Edits to a minibinder against a penicillin-binding C-terminal domain

The target was a penicillin-binding C-terminal domain-containing protein, represented by a sequence that may be only one of its domains.

Target sequence: MLSVQEARGTAGIQPVKDEPPAKIHVDPPLADQLRGGRVVIPYYAENLRIVPVYGPAALEITPRVGHIHVTVDDAPWHWLDSSGEPVILNGFPPGPHKVLIQLVNAIHVPLDQAVVEFTVPAR

Starting minibinder, 94 residues: GEYYIYISKDEKVTKKTFSEKVKEIKENYSDEDTKYALIGLVSIFNKRFNEYYEEYEDEDDDDYGEISAFRQMRISREVLEEYGFDADEIMNNQ

Structure prediction before any mutation:
Amino acid sequence: MLSVQEARGTAGIQPVKDEPPAKIHVDPPLADQLRGGRVVIPYYAENLRIVPVYGPAALEITPRVGHIHVTVDDAPWHWLDSSGEPVILNGFPPGPHKVLIQLVNAIHVPLDQAVVEFTVPAR
Amino acid sequence: GEYYIYISKDEKVTKKTFSEKVKEIKENYSDEDTKYALIGLVSIFNKRFNEYYEEYEDEDDDDYGEISAFRQMRISREVLEEYGFDADEIMNNQ
Repeated sequence: MLSVQEARGTAGIQPVKDEPPAKIHVDPPLADQLRGGRVVIPYYAENLRIVPVYGPAALEITPRVGHIHVTVDDAPWHWLDSSGEPVILNGFPPGPHKVLIQLVNAIHVPLDQAVVEFTVPAR
Repeated sequence: GEYYIYISKDEKVTKKTFSEKVKEIKENYSDEDTKYALIGLVSIFNKRFNEYYEEYEDEDDDDYGEISAFRQMRISREVLEEYGFDADEIMNNQ
């Protein structure tokens, strides 16, 4: 019995092999929001559709799907955001901060990332 | 999608309403579908909490000045574990 890989060719699965590299583009936080400790980070992803679909079966979807992982100030955990909308966070005290945004596929493998550094001004 | 739990703009985003949605998913989905539905729910809860944060009487910790993301992560973990789920699997997926 042939495997899916053998039926499709000699080297592994070959879905949409021509998809360009997935990339994330992140803008600086909106400056007018920072004074209140509100951080609004616009972003967009190239060559990856941001949708709330997860798991190994989702890797077969073309064009590719995924989401982002967000980490604040090097915390040892992150959360998922599949909305495709700007990252919005509140409660930042004055001082330097950073937000890591990772572009990941449907099984959470990192494809690209960006770090946004900013300073929340004194009120 | 079939894993969606809708949270309307008029619905309060609190620990209690999040807990009710977790319970709903646990009761209505297979074990495998429950995992993916919870991943989606946590994402929506976190988004709404960070965007529309308000003081809620059900808050166990009122640490003033805490970044909203830290607070919502703590709430999400507490509720998921209360219902017997592995919060690291659902939230961190490492």

The site comprised strands and loops, centred on target Trp77 through Pro93 and flanked by Tyr54 and His108. The binder met it with its second and third helices and nearby loops. All structures and binding effects described here were computed, and none was measured. Each candidate was made from, and compared with, the best design so far, called the reference. Edited residues always belong to the binder.

1. Asn50→Arg + Gln94→Glu. Asn50, in helix 2, packed against target Leu89 and hydrogen-bonded through its backbone to Asn90; terminal Gln94 grazed Pro76. The pair was predicted to diminish binding greatly. No reliable complex emerged, though arginine may have been too bulky here.

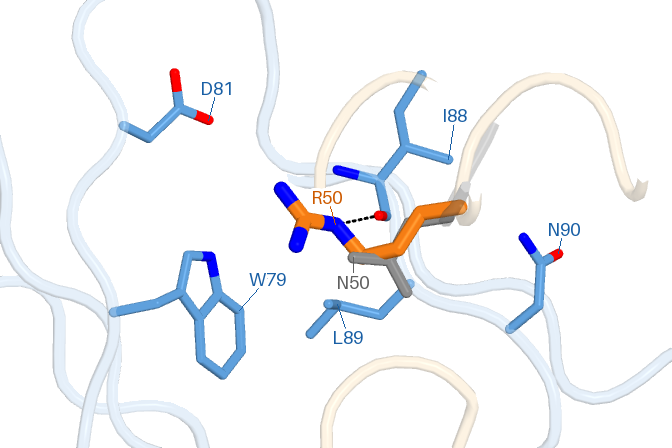
Asn50→Arg near target Ile88, Leu89 and Asn90, with the old side chain gray, the new one orange and target residues blue. Here and below, any dashes link polar atoms that lie close in one sampled model; a bond that most other predictions lack is treated as absent in the text.

2. Asn50→Ser + Asn92→Ile. The second edit replaced a loop residue that lay against target Trp77 and hydrogen-bonded to His78. This was a far poorer predicted binder. Ser50 kept the backbone bond to Asn90 but touched Ile88 instead of Leu89. Ile92 retained only Trp77, suggesting that packing could not replace the His78 bonds.

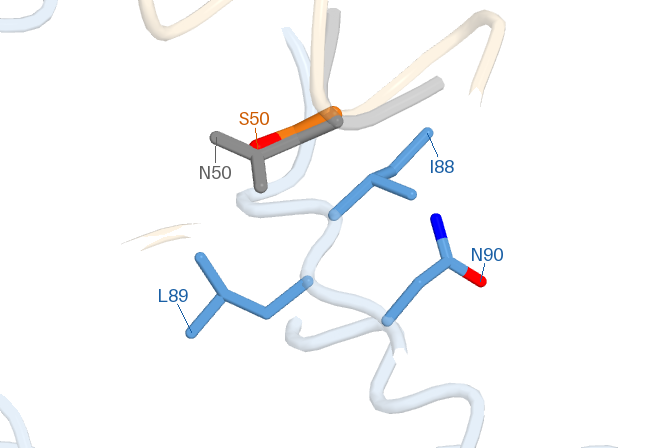
Asn50→Ser beside target Ile88, Leu89 and Asn90.

3. Asn50→Val + Ile67→Glu. Alongside the change at Asn50, this candidate altered a loop residue resting on target Phe92 and Pro93. Predicted binding fell sharply, and the binder could not be placed with confidence. A charge on that nonpolar patch was one plausible cause.

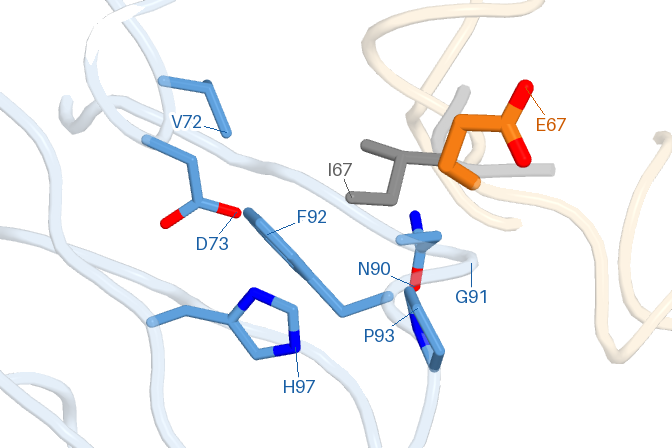
Ile67→Glu near target Val72, Phe92 and Pro93.

4. Glu51→Lys + Gln94→Ser. Glu51, in helix 2, touched target Ile88 and sat near the like charge of Glu85; Gln94 was peripheral. The edits were predicted to boost binding, and both entered the reference. Lys51 formed a salt bridge with Glu85 and a backbone hydrogen bond to Arg38, while binder Asn50 gained contacts with target Arg38, Ile88 and Asn90. Ser94 made no lasting contact, so turning repulsion into attraction was the likelier explanation.

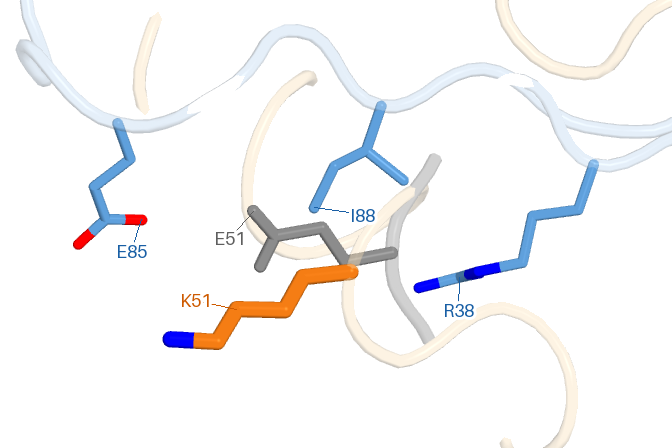
Glu51→Lys with target Arg38, Glu85 and Ile88.

5. Tyr3→Phe + Lys51→Arg. Tyr3, in the first loop, brushed target Pro52, and Lys51 paired with Glu85. The candidate was a poorer predicted binder. Arg51 preserved all the lysine's contacts and Phe3 lost only a marginal one, leaving the decline unexplained.

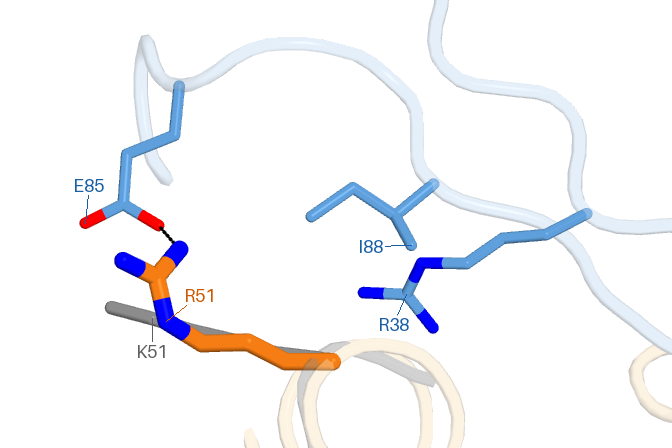
Lys51→Arg with target Arg38, Glu85 and Ile88.

6. Ala69→Val + Met73→Val. Both helix 3 residues lay against target Trp79, and Met73 also met Trp77. Together the edits were predicted to diminish binding severely, with no dependable pose. Branched valines may have fitted the tryptophans badly or weakened the helix.

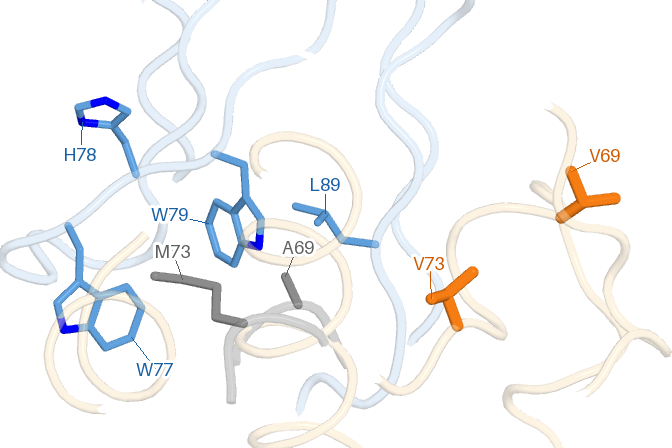
Ala69→Val + Met73→Val, overlaid on the reference pose near target Trp77 and Trp79.

7. Ile39→Met + Met91→His. Ile39, in helix 2, contacted target Tyr54, while Met91, in helix 4, skimmed His78 and Leu80. This proved a much better predicted binder and became the reference. Met39 kept Tyr54 and reached Leu80 and His108, probably through its longer, flexible side chain. His91 packed against Trp79 and bonded through its backbone to His78. Binder Gln72 also gained contact with target Trp79. Either edit, or both, could have been responsible.

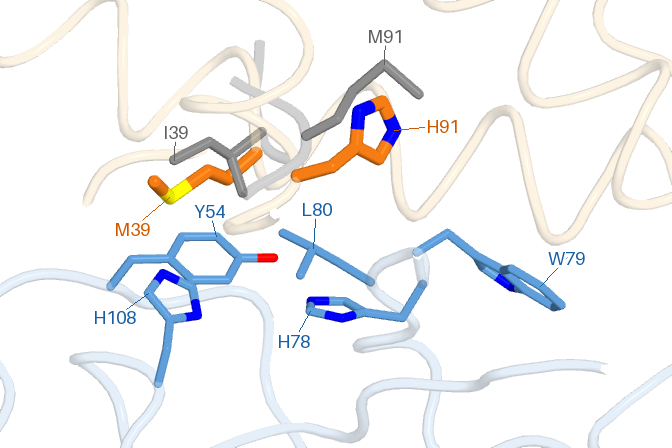
Ile39→Met + Met91→His among target Tyr54, His78, Trp79, Leu80 and His108.

8. Asn50→Asp + Asn92→Thr. Asn50 now engaged target Arg38 and Ile88 through Asn90; Asn92 touched His69 and His108 and bonded to His78. A large loss of binding was predicted. The pose shifted, leaving Asp50 bonded only to Asn90 and Thr92 against Trp77. Loosening two separate anchors probably let the binder slip.

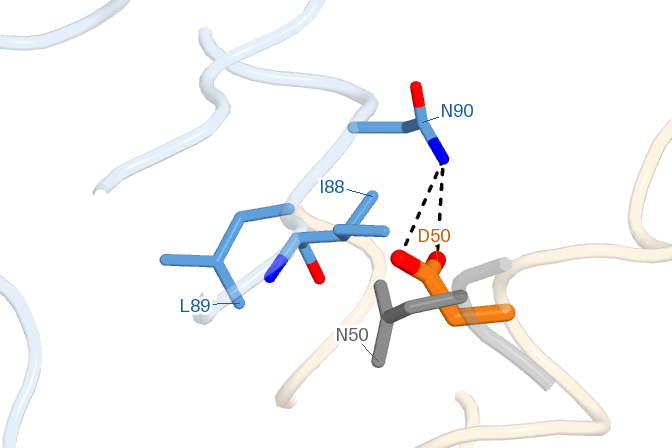
Asn50→Asp beside target Ile88, Leu89 and Asn90.

9. Asn46→Ser + Asn93→Lys. Asn46, in helix 2, lay on target Trp79, and tail residue Asn93 touched Trp77 and hydrogen-bonded to His78. The edits were predicted to diminish binding. Ser46 kept its contact, whereas Lys93 lay against Pro76 and Trp77 without the His78 bonds. That loss may have mattered, as may the disappearance of binder Lys51's salt bridge.

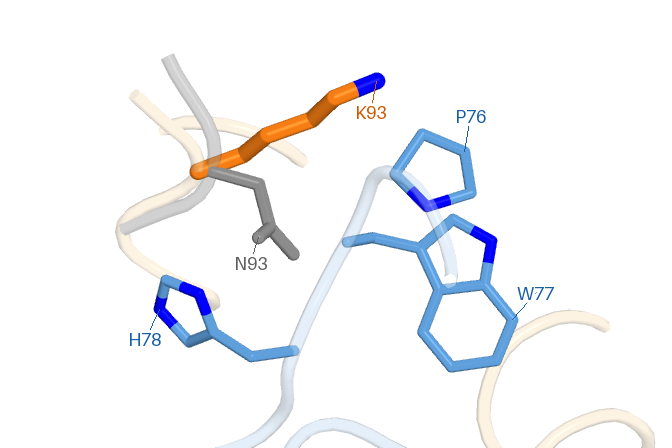
Asn93→Lys near target Pro76, Trp77 and His78.

10. Tyr53→Thr + Asn92→His. Tyr53, in helix 2, packed against target Asn90, while Asn92 held His78. The result was a much poorer predicted binder. Thr53 still reached Asn90, but His92 merely brushed its neighbours, and binder Lys51 lost Glu85 and Ile88. The ring perhaps fitted poorly where an amide had sat.

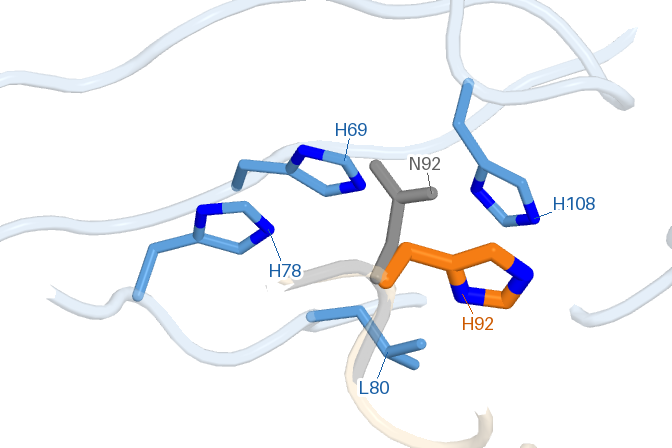
Asn92→His among target His69, His78, Leu80 and His108.

11. Tyr3→Ile + Val42→Trp. Tyr3 and helix 2 residue Val42 only grazed target Pro52 and Leu80, respectively. Predicted binding dropped steeply. Ile3 remained marginal, and Trp42 met target Trp79 while binder Asn46 lost it. The large ring may have displaced existing packing.

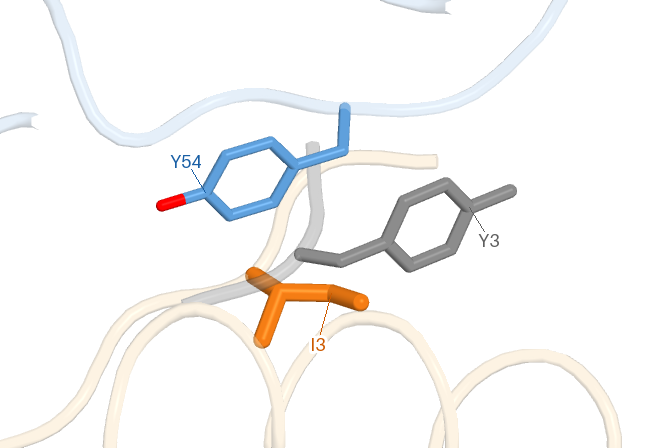
Tyr3→Ile with target Tyr54.

12. Gln72→Ala + His91→Met. Gln72, in helix 3, and His91 both touched target Trp79, and His91 also bonded to His78. This partial reversion was predicted to diminish binding. Both residues lost those contacts, and binder Met39 withdrew from target Leu80 and His108. Met39's reach may therefore have depended on His91, although the edit at 72 prevented a clean test.

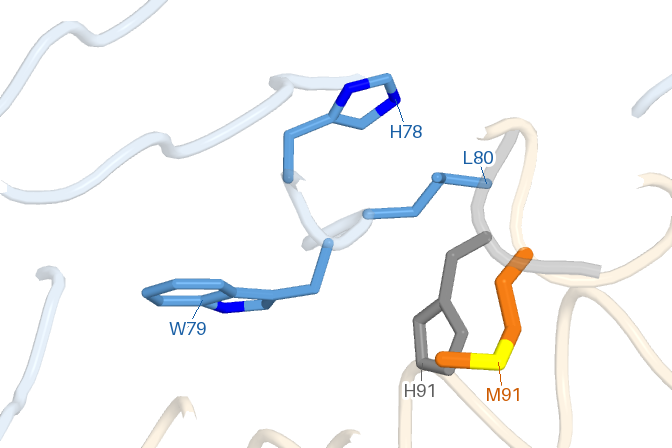
His91→Met near target His78, Trp79 and Leu80.

13. Gly1→Lys + Lys47→Pro. Gly1 scarcely met target Val53, whereas Lys47, in helix 2, formed a salt bridge with Asp81 and bonded to the backbone of Glu85 and Pro86. The candidate was a far poorer predicted binder, without a credible pose. Proline could supply none of these side-chain bonds and probably disrupted the helix.

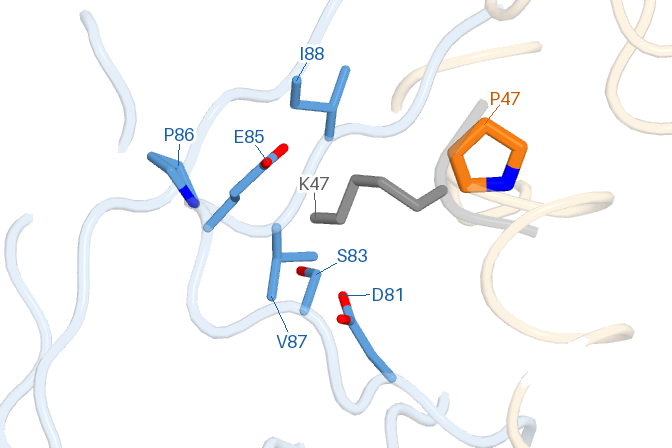
Lys47→Pro, overlaid on the reference pose near target Asp81, Glu85 and Pro86.

14. Lys51→Leu + Glu66→Gly. Lys51 paired with target Glu85, and loop residue Glu66 lightly touched Asn90 and Gly91. These edits were predicted to diminish binding markedly. No reliable arrangement was found; leucine could not form the salt bridge, and glycine may have loosened the loop.

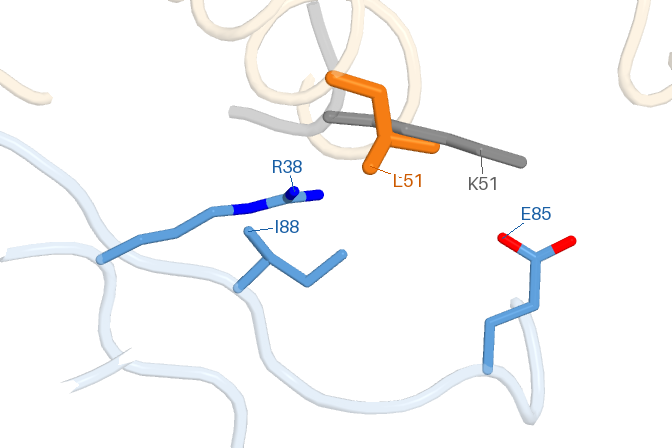
Lys51→Leu with target Arg38, Glu85 and Ile88.

15. Lys51→Leu + Ala69→Asn. The same leucine edit accompanied replacement of the alanine lying against target Trp77 and Trp79. Predicted binding was much weaker and the pose uncertain. The shared edit cast suspicion on leucine, though a larger, polar residue at 69 could also have hurt.

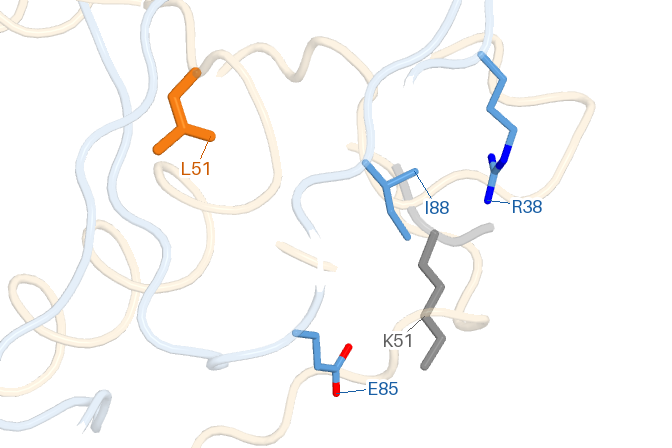
Lys51→Leu, overlaid on the reference pose near target Arg38, Glu85 and Ile88.

16. Asn50→Asp + Lys51→Ala. These neighbours together engaged target Arg38, Glu85 and Ile88 through Asn90. Replacing them gave a far poorer predicted binder that could not be positioned reliably. Removing a positive charge and adding a negative one probably suited this partly acidic surface badly.

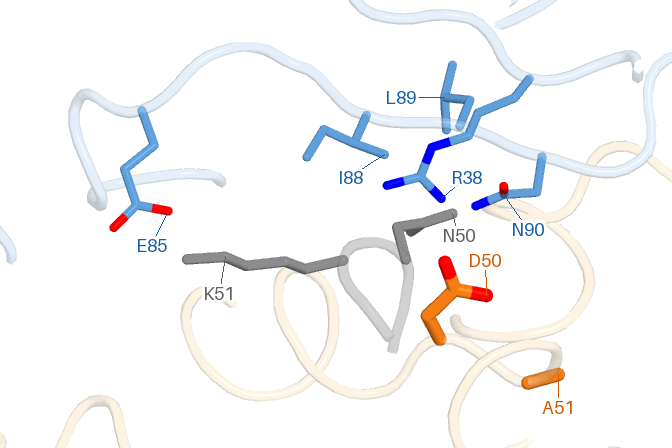
Asn50→Asp + Lys51→Ala, overlaid on the reference pose near target Arg38, Glu85 and Asn90.

17. Ser43→Val + Tyr53→Thr. Ser43, in helix 2, touched target Leu80 and bonded to the Ser82 backbone; Tyr53 met Asn90. The pair was predicted to diminish binding greatly, and no trustworthy complex resulted. Valine lacked the bonding hydroxyl, but Thr53, shared with candidate 10, was also suspect.

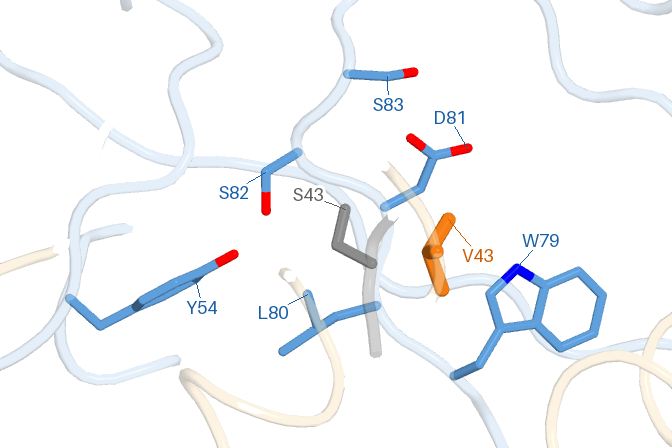
Ser43→Val near target Leu80, Asp81 and Ser82.

18. Asn50→Ser + Lys51→Glu. Asn50 bonded to target Arg38 and Asn90, and Lys51 to Arg38 and Glu85. This was a poorer predicted binder. Ser50 bonded to Ile88 and Asn90, Glu51 again faced Glu85, and binder Lys47 lost its salt bridge. Repulsion was a likely contributor, yet the decline was milder than in candidates carrying Leu51 or Ala51, so charge alone could not explain the series.

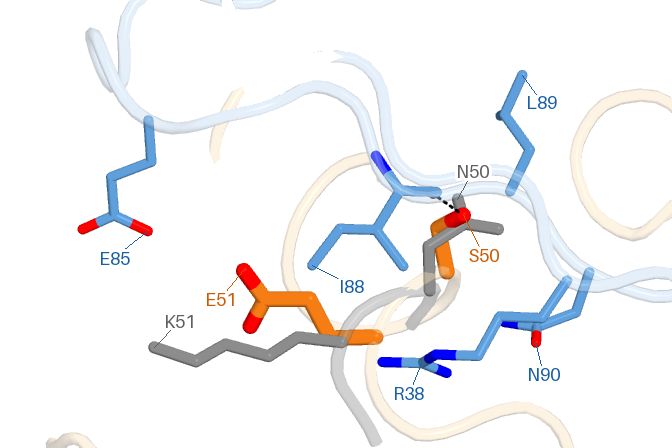
Asn50→Ser + Lys51→Glu with target Arg38, Glu85, Ile88 and Asn90.

19. Asn50→Glu + Asn92→Gln. The two asparagines held target Asn90 and His78, respectively. Predicted binding was essentially unchanged, and the reference stood. Glu50 retained Ile88, Leu89 and hydrogen bonds to Asn90, while Gln92 kept His108 and the backbone bond to His78. Preserving these anchors probably explained the tolerance, even of a negative charge at 50.

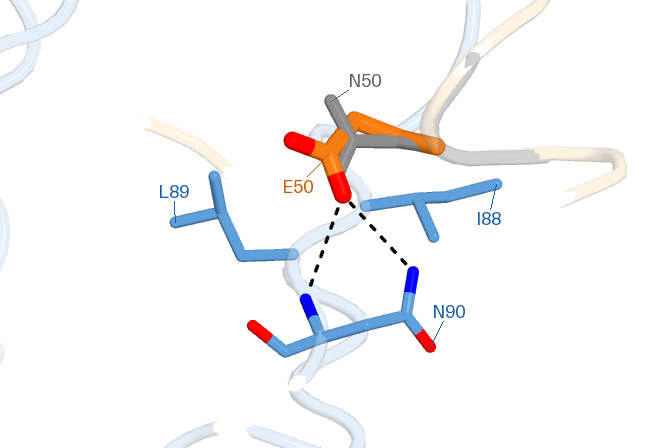
Asn50→Glu beside target Ile88, Leu89 and Asn90.

The best design was candidate 7, carrying Ile39→Met + Glu51→Lys + Met91→His + Gln94→Ser. It was a far better predicted binder than the start, with a confidently modelled interface.

Final sequence: GEYYIYISKDEKVTKKTFSEKVKEIKENYSDEDTKYALMGLVSIFNKRFNKYYEEYEDEDDDDYGEISAFRQMRISREVLEEYGFDADEIHNNS

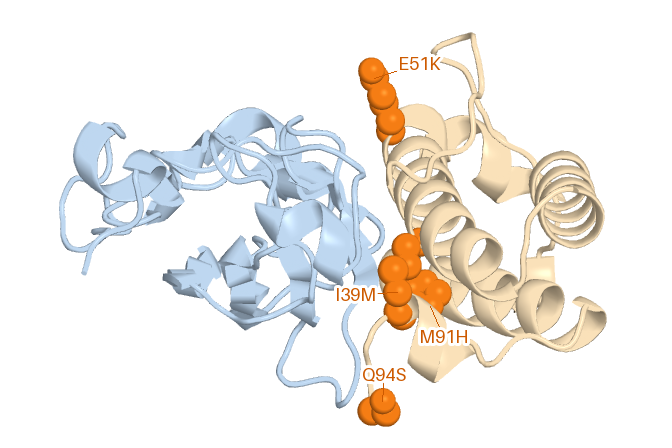
The final complex, with the target pale blue, the binder pale orange and side chains differing from the start as orange spheres.

Because edits came in pairs, preferences at single positions remained inferences. Along helix 2, the predictions favored lysines at 47 and 51 opposite target Asp81 and Glu85, a small hydroxyl at 43, and flexible methionine at 39 spanning Tyr54, Leu80 and His108. Position 50 appeared to need a polar residue that both packed against Leu89 and bonded to Asn90, as asparagine and glutamate did.

Elsewhere they favored nonpolar Ile67 on target Phe92 and Pro93, small Ala69 and unbranched Met73 by the tryptophans, and His91 followed by amides at 92 and 93 to hold His78. They argued against proline or added branching at helical contacts, a bulky ring at 42, charge at 67, and removal of the lysine facing Glu85.